Editing an antibody Fv against endoribonuclease YbeY

The target is endoribonuclease YbeY from Planctomycetia.

Target sequence: MNPTDDQDLEFEDEAEGPPLEDFEVDVSDSQTHVPIDPQAARRLVETVLRGEGVAAASISLAFVDDPTIHRVNREYLDHDEPTDVISFVLSDEGDDRLSGELVVSTQTAARVASEVGAEPWNEVALYLVHGLLHLCGCDDLDEASAAEMRAREAAALARAGLANPFPLAAGPRPAP

Starting Fv, with heavy (H:) and light (L:) chains each numbered sequentially: VH: QVQLQESGPGLVKPSETLSLTCTVSGFSISGSAWHWVRQAPGKGLEWLGVITSSGSTAYNTPFTSRLTISVDTSKNQFSLKLSSVTAADTAVYYCARQPNIGIKHWGQGTLVTVSS VL: EIVLTQSPDFQSVTPKEKVTITCRASQSDGFFLHWYQQKPDQSPKLLIKHASTLQSGIPSRFSGSGSGTDFTLTINSLEAEDAATYYCQQSLLSSVTFGQGTKLEIK

Predicted starting complex, target first:
């Protein structure tokens, strides 16, 4: 095509609908045990994931009470164990976009925070960081991986400017 | 991108077994719950059953004696078998993925007609 | 086991109207209550999760509310492309159910 028929003057096909943002975060809040600021939760997710080298993610956060998370744990994971956060990994390794859902018990967070003298939001944030690290491929199945998880939690909370409530326990406490 | 595609015979004779396969691409079949849902012509959605990431199944009560849902991880597929079909089993059959709380991804659906 | 009853079964509506669809559950838990849209000859599409959480990519004219056994899907300022059948769903894996559906037509 010659310059007078310049193809750059033709409209390019426009993308259908708006492009996804680098970090999309849904927040569902169905409880009253800990006040949740959705924007603070979104900022925490971005801070943690960027610190883990994640460039794009779609994350769903659900804040629930103890009865609800116990039903989720039983129905979806066949576990009859106490739980504070459940992670659903929705993406495979190598996908260009990390995808997952976290279900967090704010009732458990409020109780534990009261026991250890921490701010309830910092306990919720610890559960969120723990779940996000699982989505990133971290586990805590043995002593070495558990120690690595604790270190990465501490680093993530520090980057977010939040105190880490884990060391405040008077004695041994279960990891989230 | 997750894609689900139903496949199988579109015509099944009464008293025989309806057999469908859902082929999943874009994600491993492990790690999600996988549903079969049907819709008779002009009617609403009817849940048939689910197979979970742990391999457990749950079936809608009217179908417990006739329905089997299974998974083949090596082929990234899950399947439906519905025995002893009648004309009342004529429907569009959907496979669907529940990655978390809520069914999010649906196949296009395949019409199965039960006729002599 | 769990029965979801929607109302109305059918509604003929004018664009820009506010539309309200209800779902009554025989047992309660909004966390497991979801809303789907099915346009003619299409697969269902998740609109709202956990009774009130709007899914990414769904227009803000859709909203959900409710607690206990009574749930509502609202479409503020209906658009022509909203002509569809809407289903509520209870998603407990041991007893997944759909409501019977509510069909909206545009006048």
């Amino acid at each position: 095509m010659n310059p007078t028929d310049d193809q750059d003057l033709e409209f390019e096909d426009e993308a259908e609908g708006p492009p996804l943002e680098d970090f999309e975060v849904d927040v569902s809040d169905s409880q009253t045990h800990v006040p949740i600021d959705p924007q603070a939760a979104r900022r925490l997710v971005e801070t943690v994931l960027r610190g883990e080298g994640v460039a794009a993610a779609s994350i769903s956060l659900a804040f629930v009470d103890d009865p609800t998370i116990h039903r989720v744990n039983r129905e979806y994971l066949d576990h009859d164990e106490p739980t504070d956060v459940i992670s659903f990994v929705l993406s495979d390794e190598g996908d260009d976009r990390l995808s997952g859902e976290l279900v967090v018990s704010t009732q458990t967070a409020a109780r534990v925070a009261s026991e250890v003298g921490a701010e309830p939001w910092n306990e919720v944030a610890l559960y969120l960081v723990h779940g996000l690290l699982h989505l990133c491929g971290c586990d805590d199945l043995d002593e070495a991986s558990a120690a690595e998880m604790r270190a990465r939690e501490a680093a993530a909370l520090a980057r977010a400017g939040l105190a880490n409530p884990f060391p405040l326990a008077a004695g041994p406490r279960p990891a989230p | 991108q997750v894609q689900l595609q139903e496949s199988g015979p579109g015509l099944v004779k009464p008293s025989e077994t309806l057999s469908l396969t859902c082929t999943v691409s874009g994600f491993s079949i492990s790690g999600s719950a996988w549903h079969w849902v049907r819709q008779a012509p002009g009617k609403g959605l009817e849940w048939l059953g689910v197979i979970t990431s742990s391999g457990s199944t749950a079936y809608n009560t009217p179908f417990t004696s006739r329905l089997t849902i299974s998974v083949d991880t090596s082929k990234n597929q899950f399947s439906l078998k519905l025995s002893s079909v009648t004309a009342a089993d004529t429907a569009v059959y959907y496979c669907a993925r529940q990655p978390n709380i809520g069914i999010k991804h649906w196949g296009q659906g395949t019409l199965v007609t039960v006729s002599s | 086991e769990i029965v979801l009853t929607q109302s109305p079964d059918f509604q003929s509506v004018t664009p820009k109207e506010k539309v309200t669809i209800t779902c009554r559950a025989s047992q309660s838990d909004g966390f497991f209550l979801h809303w789907y849209q099915q346009k003619p000859d299409q697969s269902p599409k998740l609109l709202i999760k956990h009774a009130s959480t709007l899914q990414s990519g769904i227009p803000s004219r859709f909203s959900g509310s409710g607690s206990g056994t009574d749930f509502t899907l609202t479409i503020n300022s209906l658009e022509a492309e909203d002509a569809a059948t809407y289903y509520c769903q209870q998603s407990l894996l041991s007893s997944v159910t759909f409501g019977q559906g509510t069909k909206l037509e545009i006048k």

All structures and binding outcomes here are predictions, with no affinity measurements behind them.

The first step, H:Ser56Asp + L:Phe32Val, is expected to reduce affinity. In the starting design, L:Phe32 of CDR-L1 rests against the target's helical Thr68, Arg71 and Val72, while H:Ser56 of CDR-H2 only grazes target Asp78. The variant has no reliable pose. Valine may be too small for the helix surface, and aspartate may repel Asp78, but their effects cannot be separated. The starting design remains the incumbent, the best so far, on which each new edit is made.

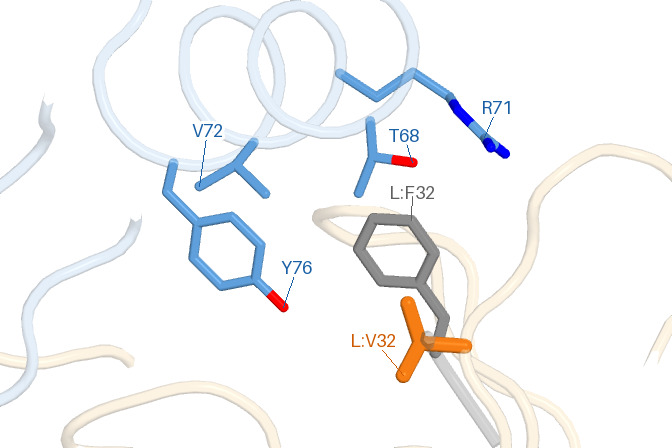
L:Phe32Val is overlaid on the earlier pose near target Thr68, Arg71 and Val72, with the old side chain gray, the new one orange and target residues blue. In every panel, a dashed line is a polar contact in that particular model; some don't hold up in repeat predictions, and the text doesn't count them.

Next, L:Thr53Trp in CDR-L2 is expected to reduce affinity. Threonine hydrogen-bonds to Ser28 on a target strand. Tryptophan removes the hydroxyl and adds a large ring that may not fit, although the variant is too uncertainly placed to show this. Threonine stays.

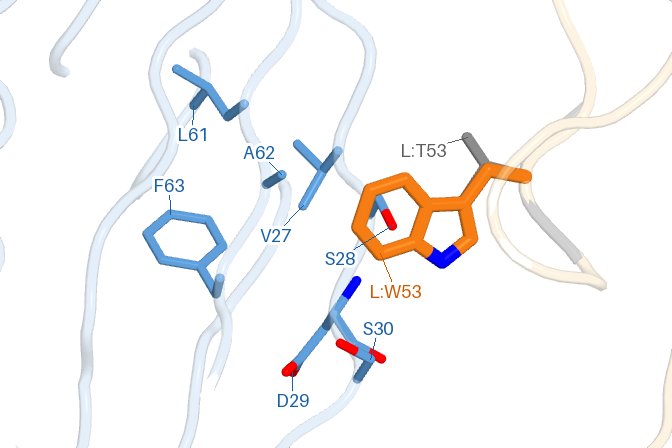
L:Thr53Trp is overlaid on the earlier pose near target Val27, Ser28 and Ala62.

With H:Gln98Asn in CDR-H3, the expectation is reduced affinity. Glutamine both lies against target Tyr76 and hydrogen-bonds to it. Asparagine offers the same amide on a side chain one carbon shorter, so it plausibly falls short of the tyrosine. No dependable pose emerges, and the edit is dropped.

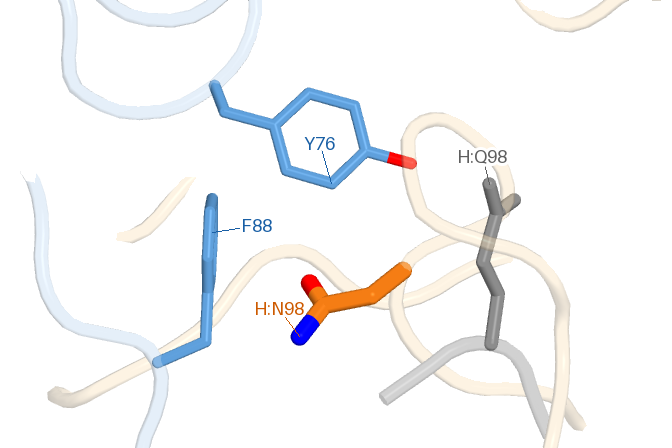
H:Gln98Asn is shown with target Tyr76 and Phe88.

L:Phe32Thr, made alone, is expected to reduce affinity sharply. The model cannot settle on a complex once the ring covering target Thr68, Arg71 and Val72 is gone. Threonine, like the earlier valine, is small and branched, which suggests that this patch needs a broad nonpolar face. The incumbent stands.

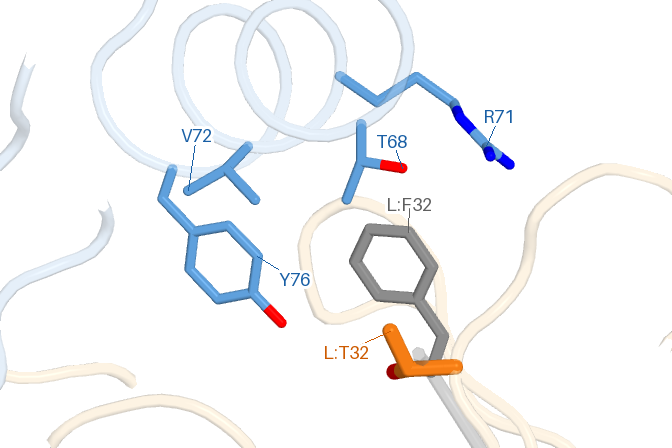
L:Phe32Thr is overlaid on the earlier pose beside target Thr68, Arg71 and Val72.

Back in CDR-L2, L:Thr53Met is expected to reduce affinity. Methionine is more flexible than tryptophan, yet it too gives no trustworthy pose. Both are larger than threonine and lack its hydroxyl for target Ser28, so a small polar residue seems preferred. Threonine is kept.

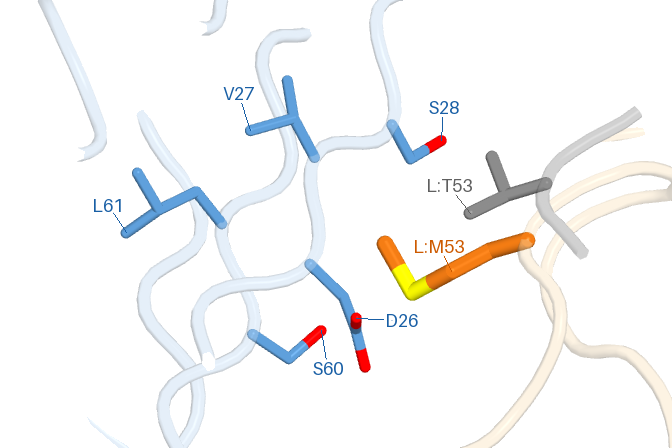
L:Thr53Met is shown with target Asp26, Ser28 and Ser60.

H:Arg97Lys, at the base of CDR-H3, is expected to enhance affinity. Arginine has no persistent contact with the target, and lysine, which keeps the positive charge, merely brushes target Leu90. Meanwhile H:Ile101 loses its packing against target Phe88, and L:Ser56 its hydrogen bond to target Glu24. These contacts do not explain the gain. The variant becomes the incumbent.

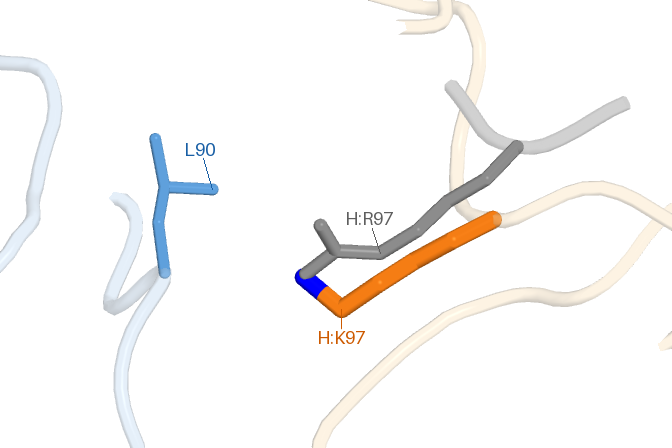
H:Arg97Lys is shown with target Leu90.

On this background, L:Leu92Asp in CDR-L3 is expected to reduce affinity greatly. Leucine lies against target Arg71 and Glu75, whose side chains have nonpolar stretches despite their charged tips. Aspartate probably gives up that packing and brings a negative charge near Glu75, though there is no reliable pose to confirm it. The edit is discarded.

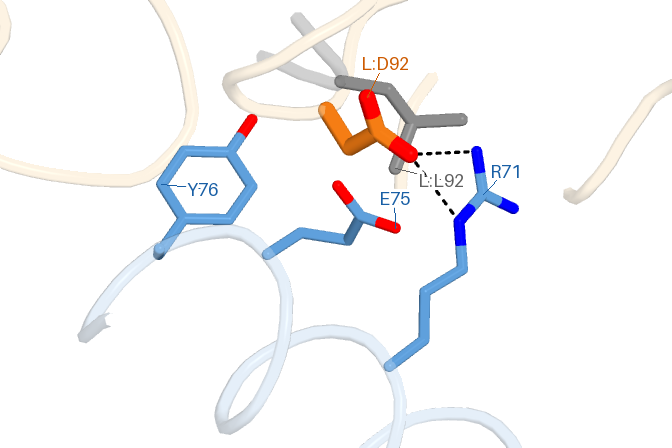
L:Leu92Asp is shown with target Arg71, Glu75 and Tyr76.

The CDR-H3 pair H:Asn100Ser + H:Lys104Tyr is expected to enhance affinity substantially. In the incumbent, H:Asn100 only skims target Tyr76 and Phe88, and H:Lys104 has no lasting contact. Now serine sits against Phe88 and hydrogen-bonds to target Glu101, while tyrosine meets target Leu90. The pose shifts and H:Ile101 regains Phe88, at the cost of hydrogen bonds from the H:Ser28 backbone to target Asp92 and from L:Thr53 to target Ser28. Better coverage of the hydrophobic Phe88 and Leu90 may drive the gain, but neither edit can be credited alone. Both join H:Arg97Lys in the incumbent.

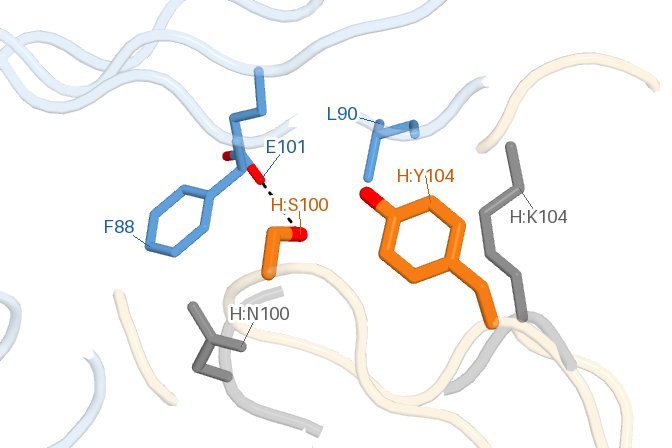
H:Asn100Ser + H:Lys104Tyr is shown with target Phe88, Leu90 and Glu101, with the old binder overlaid on the new pose.

Tried again on this incumbent, L:Leu92Asp is expected to reduce affinity. This time there is a pose to read. Aspartate replaces leucine's packing against target Arg71 with a salt bridge, but it also sits near target Glu75, and L:Ser94 loses its hydrogen bonds to that glutamate. A new salt bridge apparently need not pay off when a like charge lies beside it. Leucine stays.

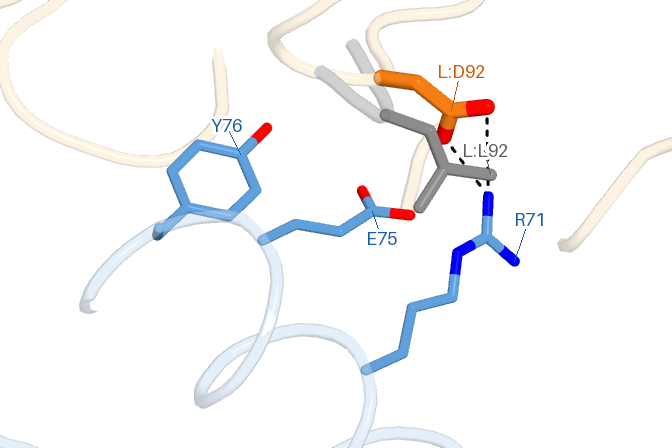
L:Leu92Asp is shown on the updated binder with target Arg71, Glu75 and Tyr76.

Together, L:Phe31Met + L:Leu54His are expected to reduce affinity severely. L:Phe31 in CDR-L1 fills a largely nonpolar patch formed by target Ala62, Val64, Thr68, Val72 and Val103, whereas L:Leu54 in CDR-L2 hardly reaches target Asp26. Losing the ring is the likelier cause, but the edits are not tested separately and the variant's placement is uncertain. Neither is kept.

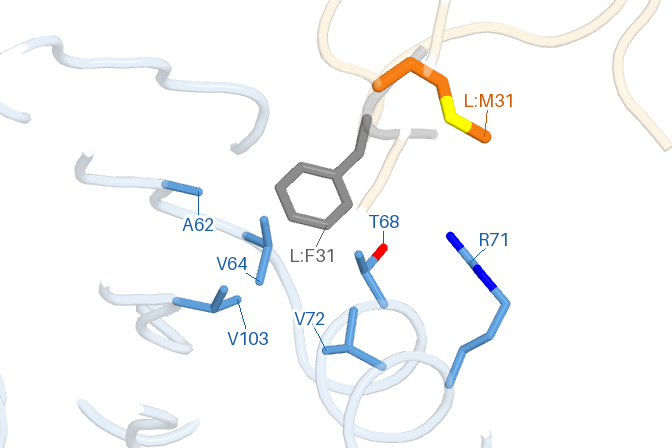
L:Phe31Met is shown with target Ala62, Val64, Thr68, Val72 and Val103.

H:Gln98Gly is expected to reduce affinity by a wide margin. Glycine removes the side chain that hydrogen-bonds to target Tyr76 and may also loosen CDR-H3, and no convincing complex results. Taken with the asparagine variant, this suggests that glutamine's full reach matters. The incumbent is unchanged.

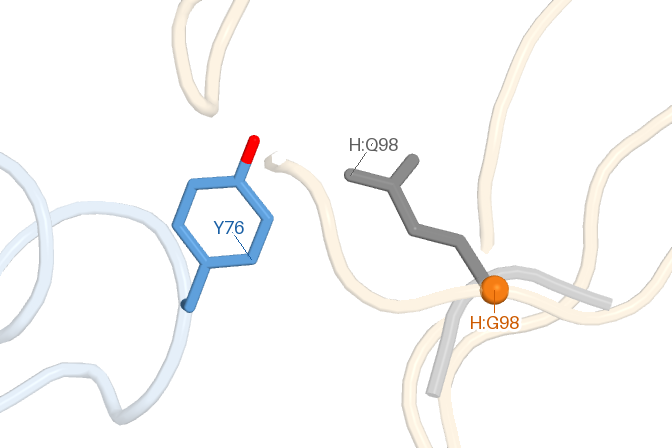
H:Gln98Gly is overlaid on the earlier pose beside target Tyr76.

In CDR-L3, L:Ser94Asp is expected to reduce affinity. Serine hydrogen-bonds to target Glu75 through both backbone and side chain. Aspartate loses these bonds and sets one carboxylate near another, a likely repulsion. Elsewhere, H:Tyr104 loses its packing against target Leu90. Serine is retained.

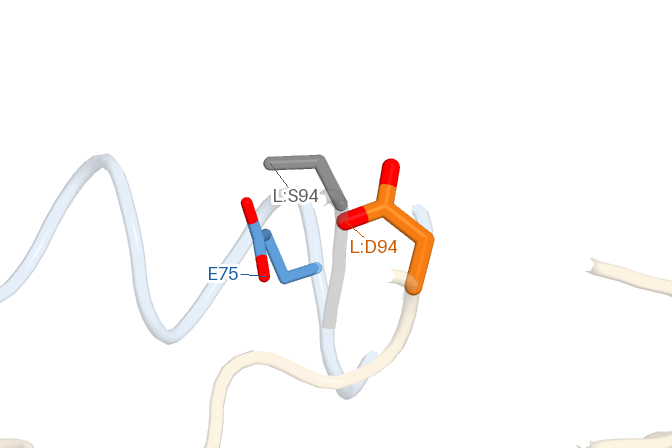
L:Ser94Asp is shown with target Glu75.

The next step, H:Gly102Ala in CDR-H3, is expected to enhance affinity. Neither residue contacts the target consistently, and the side-chain hydrogen bond from L:Ser94 to target Glu75 disappears, so the contacts offer no explanation. Alanine restricts the backbone more than glycine and might steady the loop. The edit is carried into the incumbent.

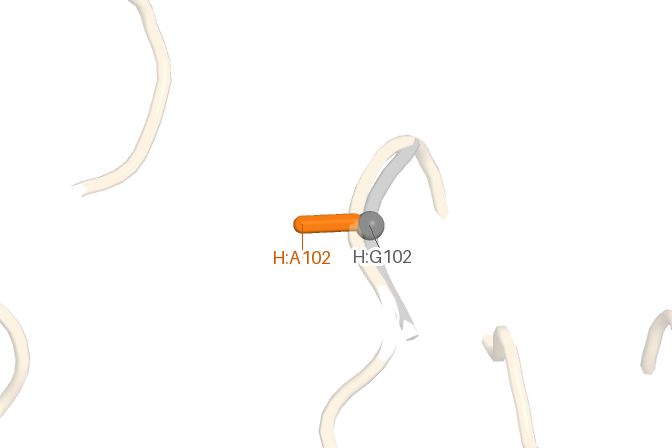
H:Gly102Ala is shown with no target residue near enough to draw.

For H:Ser56Phe + H:Ser100Glu, strongly reduced affinity is expected. In the incumbent, each serine hydrogen-bonds to a target acid, H:Ser56 to Asp78 and H:Ser100 to Glu101. Phenylalanine finds no stable contact. Glutamate lies against target Phe88 and Leu90 but brings its negative charge close to Glu101. The salt bridge from L:Lys49 to target Asp26 and the hydrogen bond from L:Ser56 to target Glu24 also vanish. Either edit could be responsible, and both are dropped.

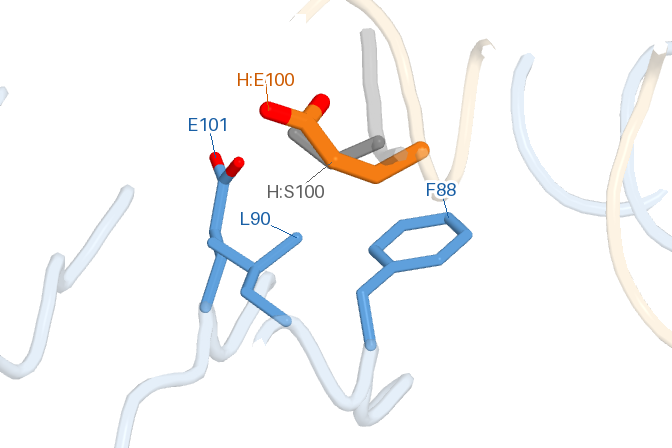
H:Ser100Glu is shown with target Phe88, Leu90 and Glu101.

H:Ser28His in CDR-H1 is expected to leave affinity about the same. Serine makes only glancing contact with target Asp92, and histidine has no regular partner, as might suit a position at the rim of the interface. L:Ser94 recovers its side-chain bond to target Glu75, but with no clear overall gain the incumbent holds.

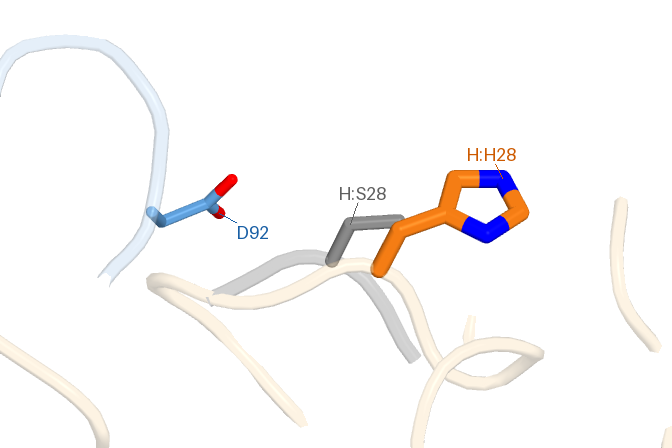
H:Ser28His is shown with target Asp92.

The best design overall carries H:Arg97Lys + H:Asn100Ser + H:Gly102Ala + H:Lys104Tyr, all in CDR-H3. Together these edits are expected to enhance affinity greatly over the start, and the interface is modelled with confidence.

Final design: VH: QVQLQESGPGLVKPSETLSLTCTVSGFSISGSAWHWVRQAPGKGLEWLGVITSSGSTAYNTPFTSRLTISVDTSKNQFSLKLSSVTAADTAVYYCAKQPSIAIYHWGQGTLVTVSS VL: EIVLTQSPDFQSVTPKEKVTITCRASQSDGFFLHWYQQKPDQSPKLLIKHASTLQSGIPSRFSGSGSGTDFTLTINSLEAEDAATYYCQQSLLSSVTFGQGTKLEIK

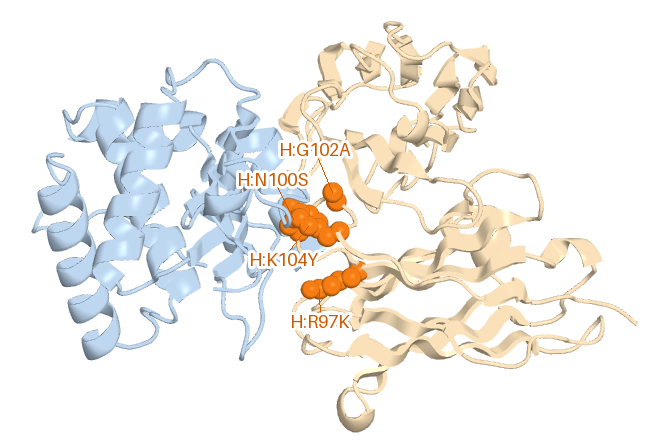
The final complex is shown with the target pale blue, the binder pale orange and the side chains that differ from the start as orange spheres.

Against this target, the predictions favor aromatic rings at L:31 and L:32, covering the patch around target Val64, Thr68 and Val72, and leucine at L:92 against target Arg71. In CDR-H3 they favor glutamine at H:98 to reach target Tyr76, with H:Pro99, H:Ile101 and H:Tyr104 covering target Phe88 and Leu90. Small hydroxyl side chains appear to suit L:53, L:94, H:56 and H:100, which face target Ser28, Glu75, Asp78 and Glu101 respectively. The evidence for L:31, H:56, H:100 and H:104 comes only from paired edits, while lysine at H:97 and alanine at H:102 are favored for reasons the contacts do not reveal. The predictions argue against shrinking L:Phe32 or H:Gln98, adding bulk at L:53, and placing acidic side chains near target Glu75 or, less certainly, Glu101.